The target was an MGMT family protein from Armatimonadota.

Target sequence: MTTNYDGKGLASELYERVAEIPEGYATSYSALGRSLSRPVSGLLVGKWMHRCPSDHPWWRVLAADGSLVVGRKDPMAGHEQRERLEAEGFAFTADGCLIFGERFWEP

Starting nanobody, numbered sequentially along the chain: QVQLQESGGGLVQTGGSLRLSCKASGRVSDIRIYAWSRQAPGKQREFVASIFRTSDSPYYSGSVKGRFTVSRDNAKETVYLQMNDLKPEDSAVYYCAARLRSGGGPFSDANKYWGRGTQVTVSS

Computed backbone of the complex, before any changes:
């Protein structure tokens, strides 16, 4: 057991945690950050998600208020996220925020 | 590698229509999503529309929604932008883009390819 992690080890741990999110569930950046062996902020999780492997369910991670914040800088990625979430049965408010309901995944 | 070649630009009067095409070649099966963007002189490139290669789920910027239609024909490996009710503010160089499903994270610029662009000019 090591007591000293660098950011690269924690980012890999994050991506493994993302891989565990079940279909039909979604979670927040902050919830993922709290779940790591050394907790990190949701902001840092958001930065690391930019390098999430493309075969991991990256689209199931978003802001706790349901907003698809990645689409603010990358509309094409935001479009993909929304379409994948809709395909898994999620609904959105008129303002474009995902309605978690009872489908919030607690890592 | 993916190559993208736009065509169909030109001069059109206000209220007119144009249809842009973008032919994709190379490793086209790796493409997840196509997009159209545009850049007017002195302005930043802005998103116009996107569509998945394998589903008919289009998305539009607010400025073009209801006037433009993005579509694709995978047999020809071509994506289209039908532009109706054109306005002078639609004048720009229009770029086709594609993002691959592989090669880093889904948001990485390393997975994104751009065409050379085609000029659209809408006269008053």
């Amino acid at each position: 057991m090591t007591t000293n992690y660098d950011g690269k080890g924690l980012a890999s741990e994050l991506y493994e945690r993302v891989a565990e999110i079940p279909e039909g569930y979604a979670t927040s950046y902050s919830a993922l950050g709290r779940s790591l062996s050394r907790p990190v902020s949701g902001l840092l999780v958001g930065k690391w998600m930019h390098r999430c492997p493309s075969d991991h369910p990256w689209w199931r991670v978003l802001a706790a208020d349901g907003s698809l914040v990645v689409g603010r800088k990358d509309p094409m990625a935001g479009h993909e996220q929304r379409e994948r979430l809709e395909a898994e049965g999620f609904a959105f408010t008129a303002d474009g925020c995902l309605i978690f309901g009872e489908r919030f995944w607690e890592p | 590698q993916v190559q993208l070649q736009e065509s169909g630009g030109g001069l059109v009067q206000t209220g007119g229509s144009l249809r842009l095409s973008c032919k994709a070649s190379g490793r086209v099966s790796d493409i997840r999503i196509y997009a159209w963007s545009r850049q007017a002189p002195g302005k930043q490139r802005e998103f116009v529309a996107s569509i998945f290669r394998t589903s008919d789920s289009p998305y539009y910027s607010g400025s073009v929604k209801g006037r433009f239609t993005v579509s694709r024909d995978n047999a020809k490996e071509t994506v289209y932008l039908q532009m109706n009710d054109l306005k002078p503010e639609d004048s720009a160089v229009y770029y086709c883009a594609a993002r691959l499903r592989s090669g880093g994270g889904p948001f990485s610029d390393a997975n994104k390819y751009w065409g050379r662009g085609t000029q659209v000019t809408v006269s008053s």

All structures and binding effects described here came from computation rather than experiment.

## Design 1: position 50

The first change was serine 50 to arginine in the binder's CDR2, where the serine hydrogen-bonded to target His79. The design ranked worse than the starting nanobody, which remained the baseline. No reliable bound structure emerged, but a long, charged side chain probably fitted poorly where a small hydroxyl had met the histidine.

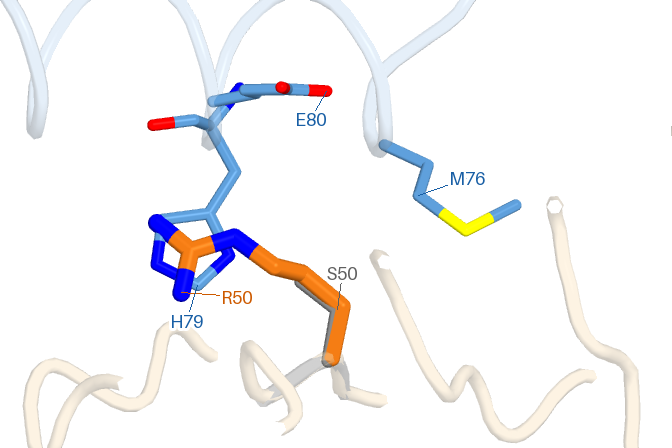
Serine 50 (gray) to arginine (orange), overlaid on the earlier pose, with target Met76, His79 and Glu80 in blue. In every panel, a dashed line is a polar contact in that particular model; the discussion ignores those that don't recur across predictions.

## Design 2: positions 52 and 101

This design combined phenylalanine 52 to tryptophan in CDR2 with arginine 101 to leucine in CDR3. Phe52 lay against target His79, Glu80 and Glu83, while Arg101 had no consistent partner. Predicted affinity fell, and the binder could not be placed with confidence. The larger ring may have crowded the target helix, although neither change was tested alone.

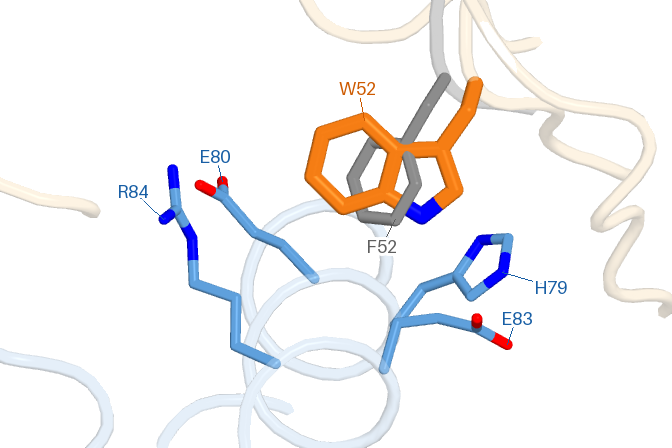
Phenylalanine 52 to tryptophan, beside target His79, Glu80, Glu83 and Arg84.

## Design 3: position 52

Phenylalanine 52 to tyrosine added only a hydroxyl to the ring facing target His79, Glu80 and Glu83. The modelled interaction got weaker. The new contacts were uncertain, but there may have been too little room for a longer aromatic side chain.

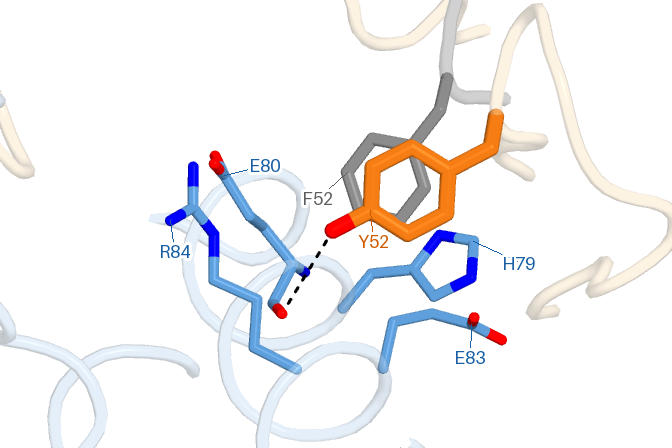
Phenylalanine 52 to tyrosine, with target His79, Glu80, Glu83 and Arg84.

## Design 4: positions 59 and 105

Tyrosine 59 to proline in CDR2 came with glycine 105 to serine in CDR3. Tyr59 rested on target His79, and Gly105 grazed target His50 and Cys52. The predicted effect was negative, with no dependable pose. Proline removes the aromatic ring and serine restricts a flexible backbone, so either could have contributed.

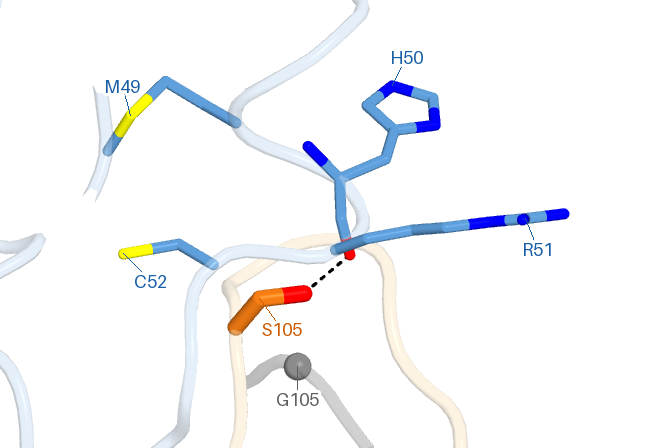
Glycine 105 to serine, near target Met49, His50, Arg51 and Cys52.

## Design 5: position 112

Lysine 112 to tyrosine altered a CDR3 residue that lay against target Met76. Predicted affinity rose, and this design became the baseline.

Tyr112 kept the Met76 contact and added a hydrogen bond to target Asp74. Its ring probably suited the nonpolar methionine while its hydroxyl reached the nearby acid. Elsewhere, binder Ile33 traded target His79 for Glu80, and binder Arg99 gained contact with target Ala77.

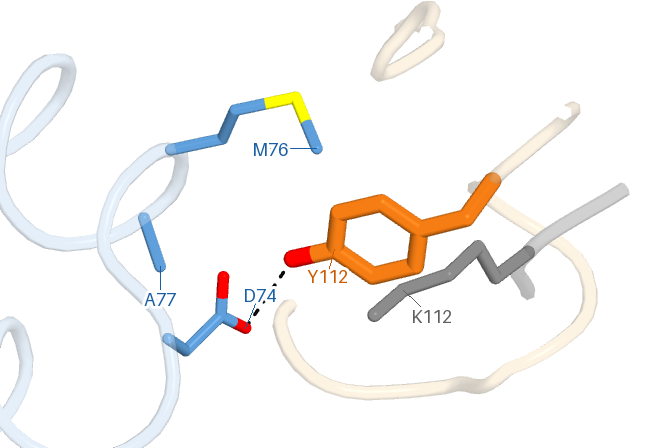
Lysine 112 to tyrosine, with target Asp74, Met76 and Ala77.

## Design 6: positions 99 and 105

Arginine 99 to asparagine was paired with glycine 105 to serine, both in CDR3. Arg99 touched target Met76 and Ala77 and formed a salt bridge with Glu80, while Gly105 brushed target Cys52 and Ser54. The design ranked far worse and gave no trustworthy structure. A short, neutral asparagine could not supply the salt bridge, a plausible cause, though the serine may have shared the blame.

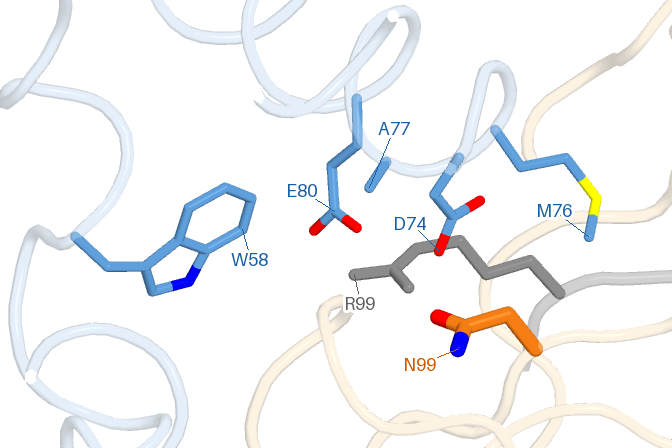
Arginine 99 to asparagine, near target Asp74, Met76, Ala77 and Glu80.

## Design 7: position 107

Next came phenylalanine 107 to leucine in CDR3, where the ring sat among target Met49, His50, Trp58, Val70 and Ala77. The change was predicted to weaken binding.

Leu107 kept His50 and Val70 and reached target Asp74, but lost Met49, Trp58 and Ala77. The smaller side chain apparently filled this largely nonpolar pocket less well, and a new backbone hydrogen bond from binder Gly103 to target Ser54 did not compensate.

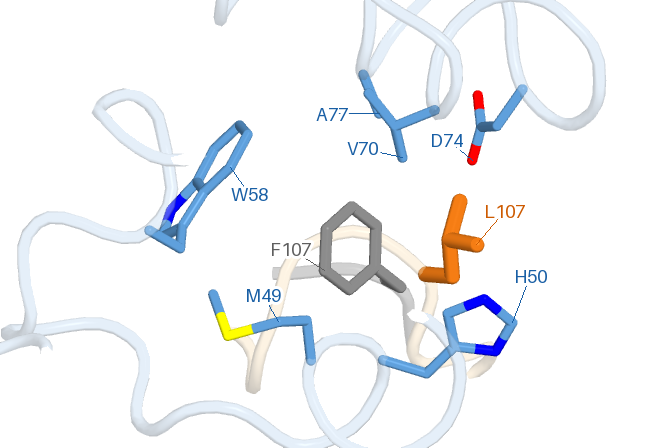
Phenylalanine 107 to leucine, among target Met49, His50, Trp58, Val70, Asp74 and Ala77.

## Design 8: positions 107 and 112

Phenylalanine 107 to methionine was combined with tyrosine 112 to arginine. Phe107 occupied the pocket around target Trp58 and Val70, and Tyr112 engaged target Asp74 and Met76. Predicted affinity fell sharply, leaving the bound arrangement unclear. Replacing two rigid rings with flexible chains may have loosened both patches, but their separate costs were unknown.

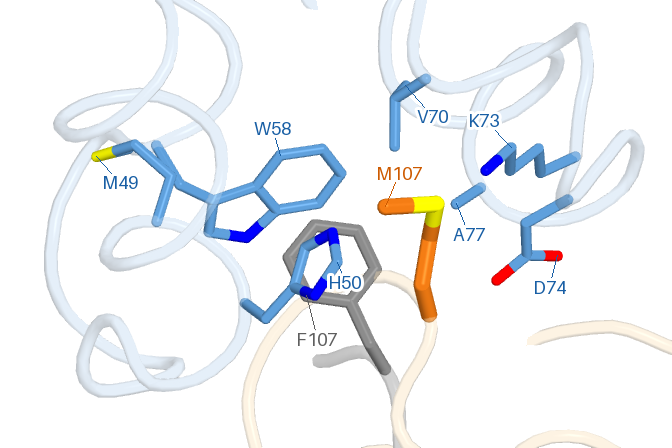
Phenylalanine 107 to methionine, with target Met49, His50, Trp58, Val70 and Ala77.

## Design 9: positions 51 and 99

The changes were isoleucine 51 to aspartate in CDR2 and arginine 99 to aspartate. Ile51 only skimmed target His79, whereas Arg99 contacted target Met76 and Ala77 and paired with Glu80. The modelled interaction got much weaker, and no pose was convincing. Asp99 may have repelled Glu80, while a charge at position 51 could have disturbed the nanobody's own packing.

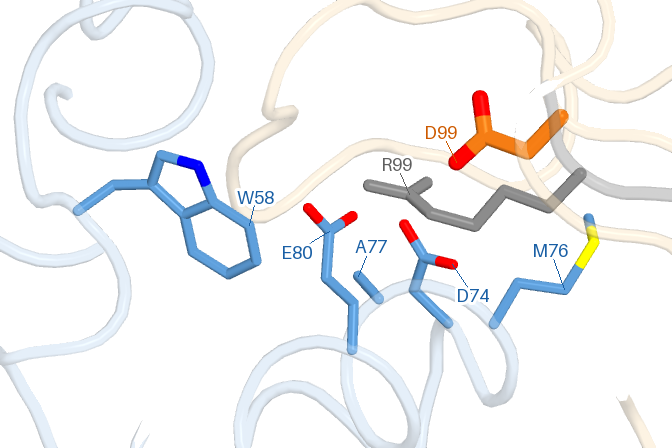
Arginine 99 to aspartate, near target Asp74, Met76, Ala77 and Glu80.

## Design 10: position 35

Alanine 35 to aspartate replaced a small CDR1 side chain that touched target Met76. The predicted effect was strongly negative. Without a reliable structure the reason remained an inference, but burying a carboxylate against methionine would strip away its water without offering a charged partner.

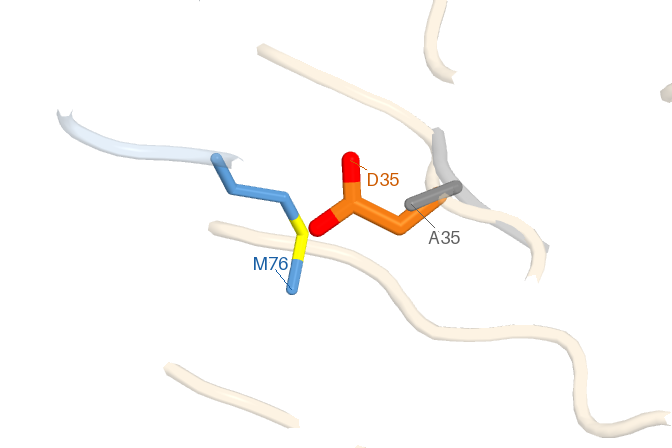
Alanine 35 to aspartate, overlaid on the earlier pose beside target Met76.

## Design 11: positions 52 and 105

Phenylalanine 52 to leucine accompanied glycine 105 to tyrosine. Phe52 contacted target His79, Glu80 and Glu83, and Gly105 made only glancing contact with target Cys52 and Ser54. The design ranked better, and both changes entered the baseline.

Leu52 retained only Glu83, while Tyr105 settled against target Met49, His50, Trp58 and Val70. Binder Arg32, Ile33 and Phe47 gained target Arg84, His79 and Met76, respectively. Binder Arg99 lost target Met76 and Ala77, and binder Phe107 lost Trp58. The new aromatic surface could have helped, as could the reduced bulk at position 52.

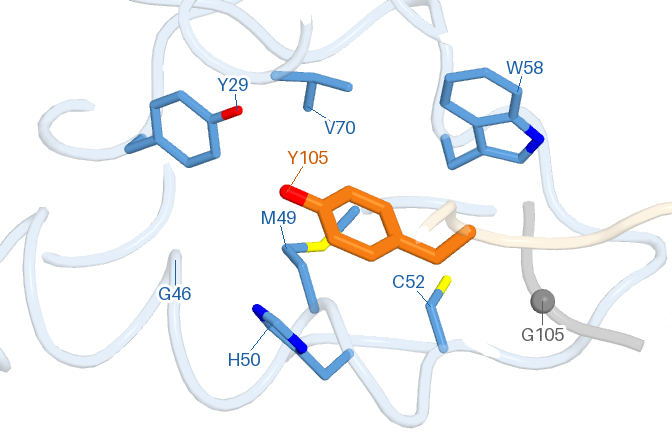
Glycine 105 to tyrosine, with the old binder overlaid on the new pose near target Met49, His50, Trp58 and Val70.

## Design 12: position 105

Tyrosine 105 to phenylalanine removed the hydroxyl from the ring touching target Met49, His50, Trp58 and Val70. Predicted affinity fell. Phe105 kept all these partners except Val70, suggesting that the hydroxyl added useful reach or polarity, although it had shown no hydrogen bond to the target.

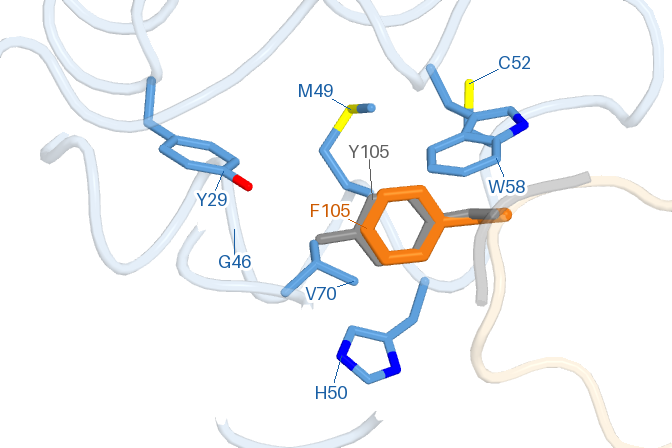
Tyrosine 105 to phenylalanine, among target Met49, His50, Trp58 and Val70.

## Design 13: positions 57 and 105

Serine 57 to alanine in CDR2 was tried with tyrosine 105 to phenylalanine. Ser57 hydrogen-bonded to target Glu83 and, through its backbone, to His79; Tyr105 lay against target Met49, His50, Trp58 and Val70. The pair was predicted to weaken binding.

Ala57 kept the backbone bond but lost Glu83, with an unclear cost because Phe105 alone had also ranked worse. This time Phe105 retained Val70, so the contacts did not fully explain the preference for tyrosine.

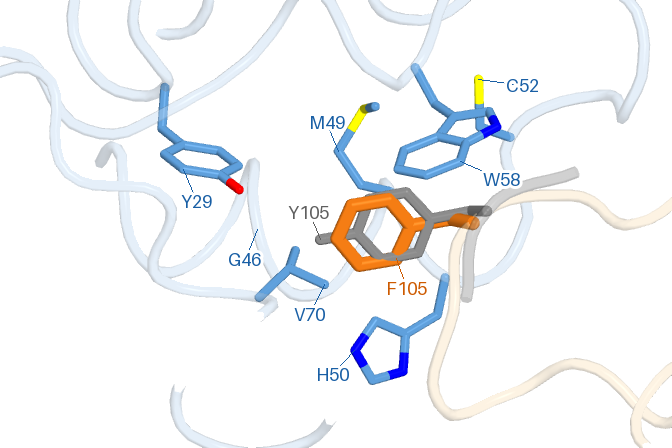
Tyrosine 105 to phenylalanine, with target Tyr29, Met49, His50, Trp58 and Val70.

## Design 14: position 50

Serine 50 to alanine removed the hydroxyl that bonded to target His79. The design ranked far worse than the baseline, and its pose was unresolved. Since alanine was unlikely to cause crowding, the result pointed to the hydrogen bond itself as important.

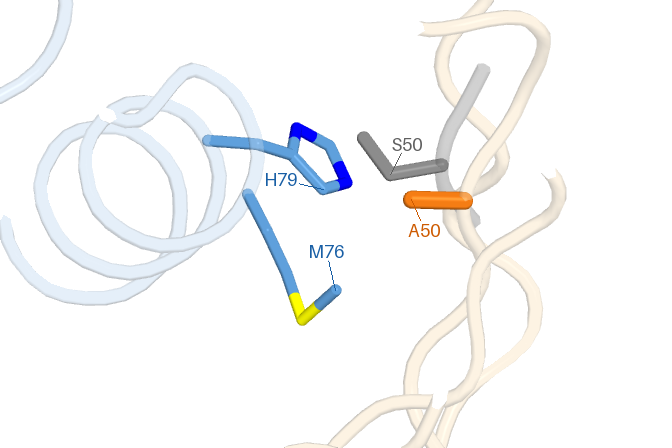
Serine 50 to alanine, beside target Met76 and His79.

## Design 15: positions 50 and 99

Serine 50 to asparagine was joined by arginine 99 to tyrosine. Ser50 bonded to target His79, and Arg99 formed its salt bridge with target Glu80. The modelled interaction became far weaker, with no credible placement of the binder. Asparagine may have had the wrong geometry for His79, and tyrosine lacked the charge to pair with Glu80; either could have mattered.

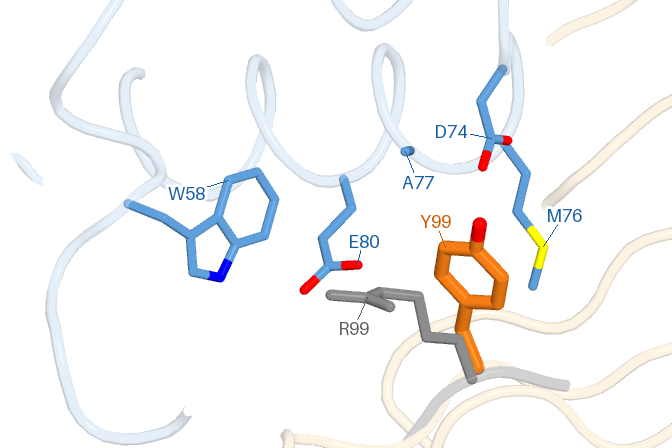
Arginine 99 to tyrosine, overlaid on the earlier pose near target Asp74, Met76, Ala77 and Glu80.

## Design 16: position 52

Leucine 52 to glycine removed a side chain that rested on target Glu83. The change was predicted to strengthen binding and was carried forward.

Gly52 hardly reached target His79 and Glu83, but binder Ser55 now hydrogen-bonded to Glu83 in place of Ser57. Binder Ala97 and Arg99 gained contact with target Met76 as binder Phe47 lost it, and binder Arg32 stopped packing against target Arg84. Less bulk or more backbone freedom probably let CDR2 settle better, consistent with the poorer ranking of larger rings here.

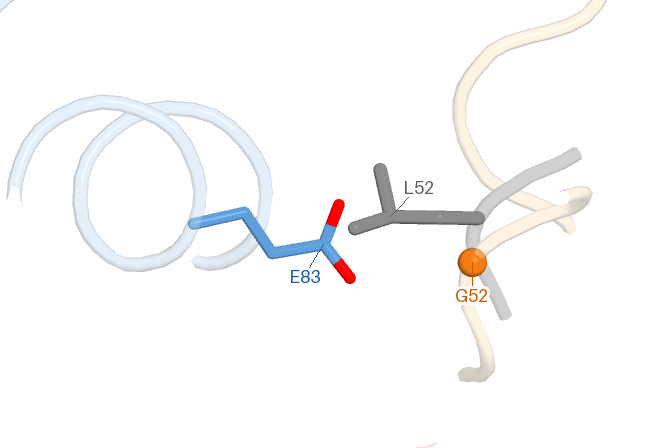
Leucine 52 to glycine, beside target Glu83.

## Design 17: positions 58 and 103

Proline 58 to threonine in CDR2 came with glycine 103 to aspartate in CDR3. Pro58 had no stable target contact, and Gly103 lightly touched target Ser54. The predicted effect was positive, and both changes were kept.

Thr58 merely brushed target His79, as Asp103 did Ser54. However, binder Ser57 gained hydrogen bonds to target His79 and Glu83, and the backbone of binder Ser102 bonded to Ser54. The benefit probably came from repositioning these neighbours, though it could not be assigned to either change.

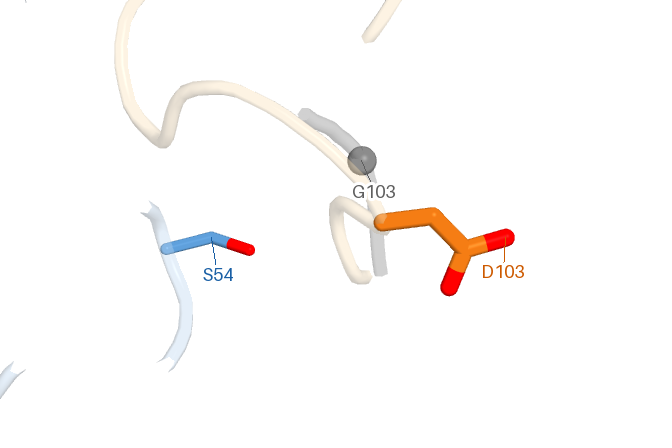
Glycine 103 to aspartate, beside target Ser54.

## What the predictions favored

Design 17 was the best overall and ranked far better than the start. It carried Gly52, Thr58, Asp103, Tyr105 and Tyr112.

Final sequence: QVQLQESGGGLVQTGGSLRLSCKASGRVSDIRIYAWSRQAPGKQREFVASIGRTSDSTYYSGSVKGRFTVSRDNAKETVYLQMNDLKPEDSAVYYCAARLRSDGYPFSDANYYWGRGTQVTVSS

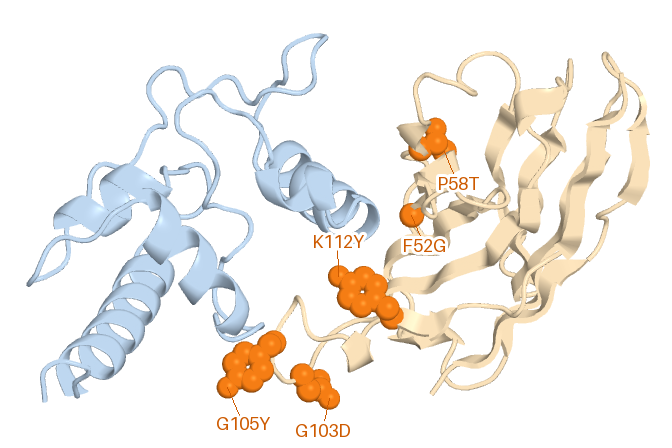
The final complex, with the target pale blue, the binder pale orange and side chains that differ from the start as orange spheres.

Along the target helix bearing His79 and Glu83, the predictions favored small hydrogen-bonding side chains. Binder Ser50, Ser55 and Ser57 filled that role, with glycine at 52 apparently making room and Tyr59 lying against target His79 and Arg82. Target Met76 was surrounded by largely nonpolar surface from binder Ile33, Ala35, Ala97, Trp114 and Tyr112, which also bonded to target Asp74. Binder Arg32 and Arg99 supplied positive charge for target Glu80.

In CDR3, the predictions favored phenylalanine at 107 for the pocket around target Trp58 and Val70, and tyrosine over phenylalanine at 105. Tyr105 finished against target Arg51, Cys52 and Pro53, so its exact seat was less certain.

The changes to avoid, by these predictions, were replacing Ser50, enlarging residue 52, placing an acid at 35, removing the hydroxyl at 105 and giving up the ring at 107. Every design that replaced Arg99 also ranked far worse, although each carried a second change.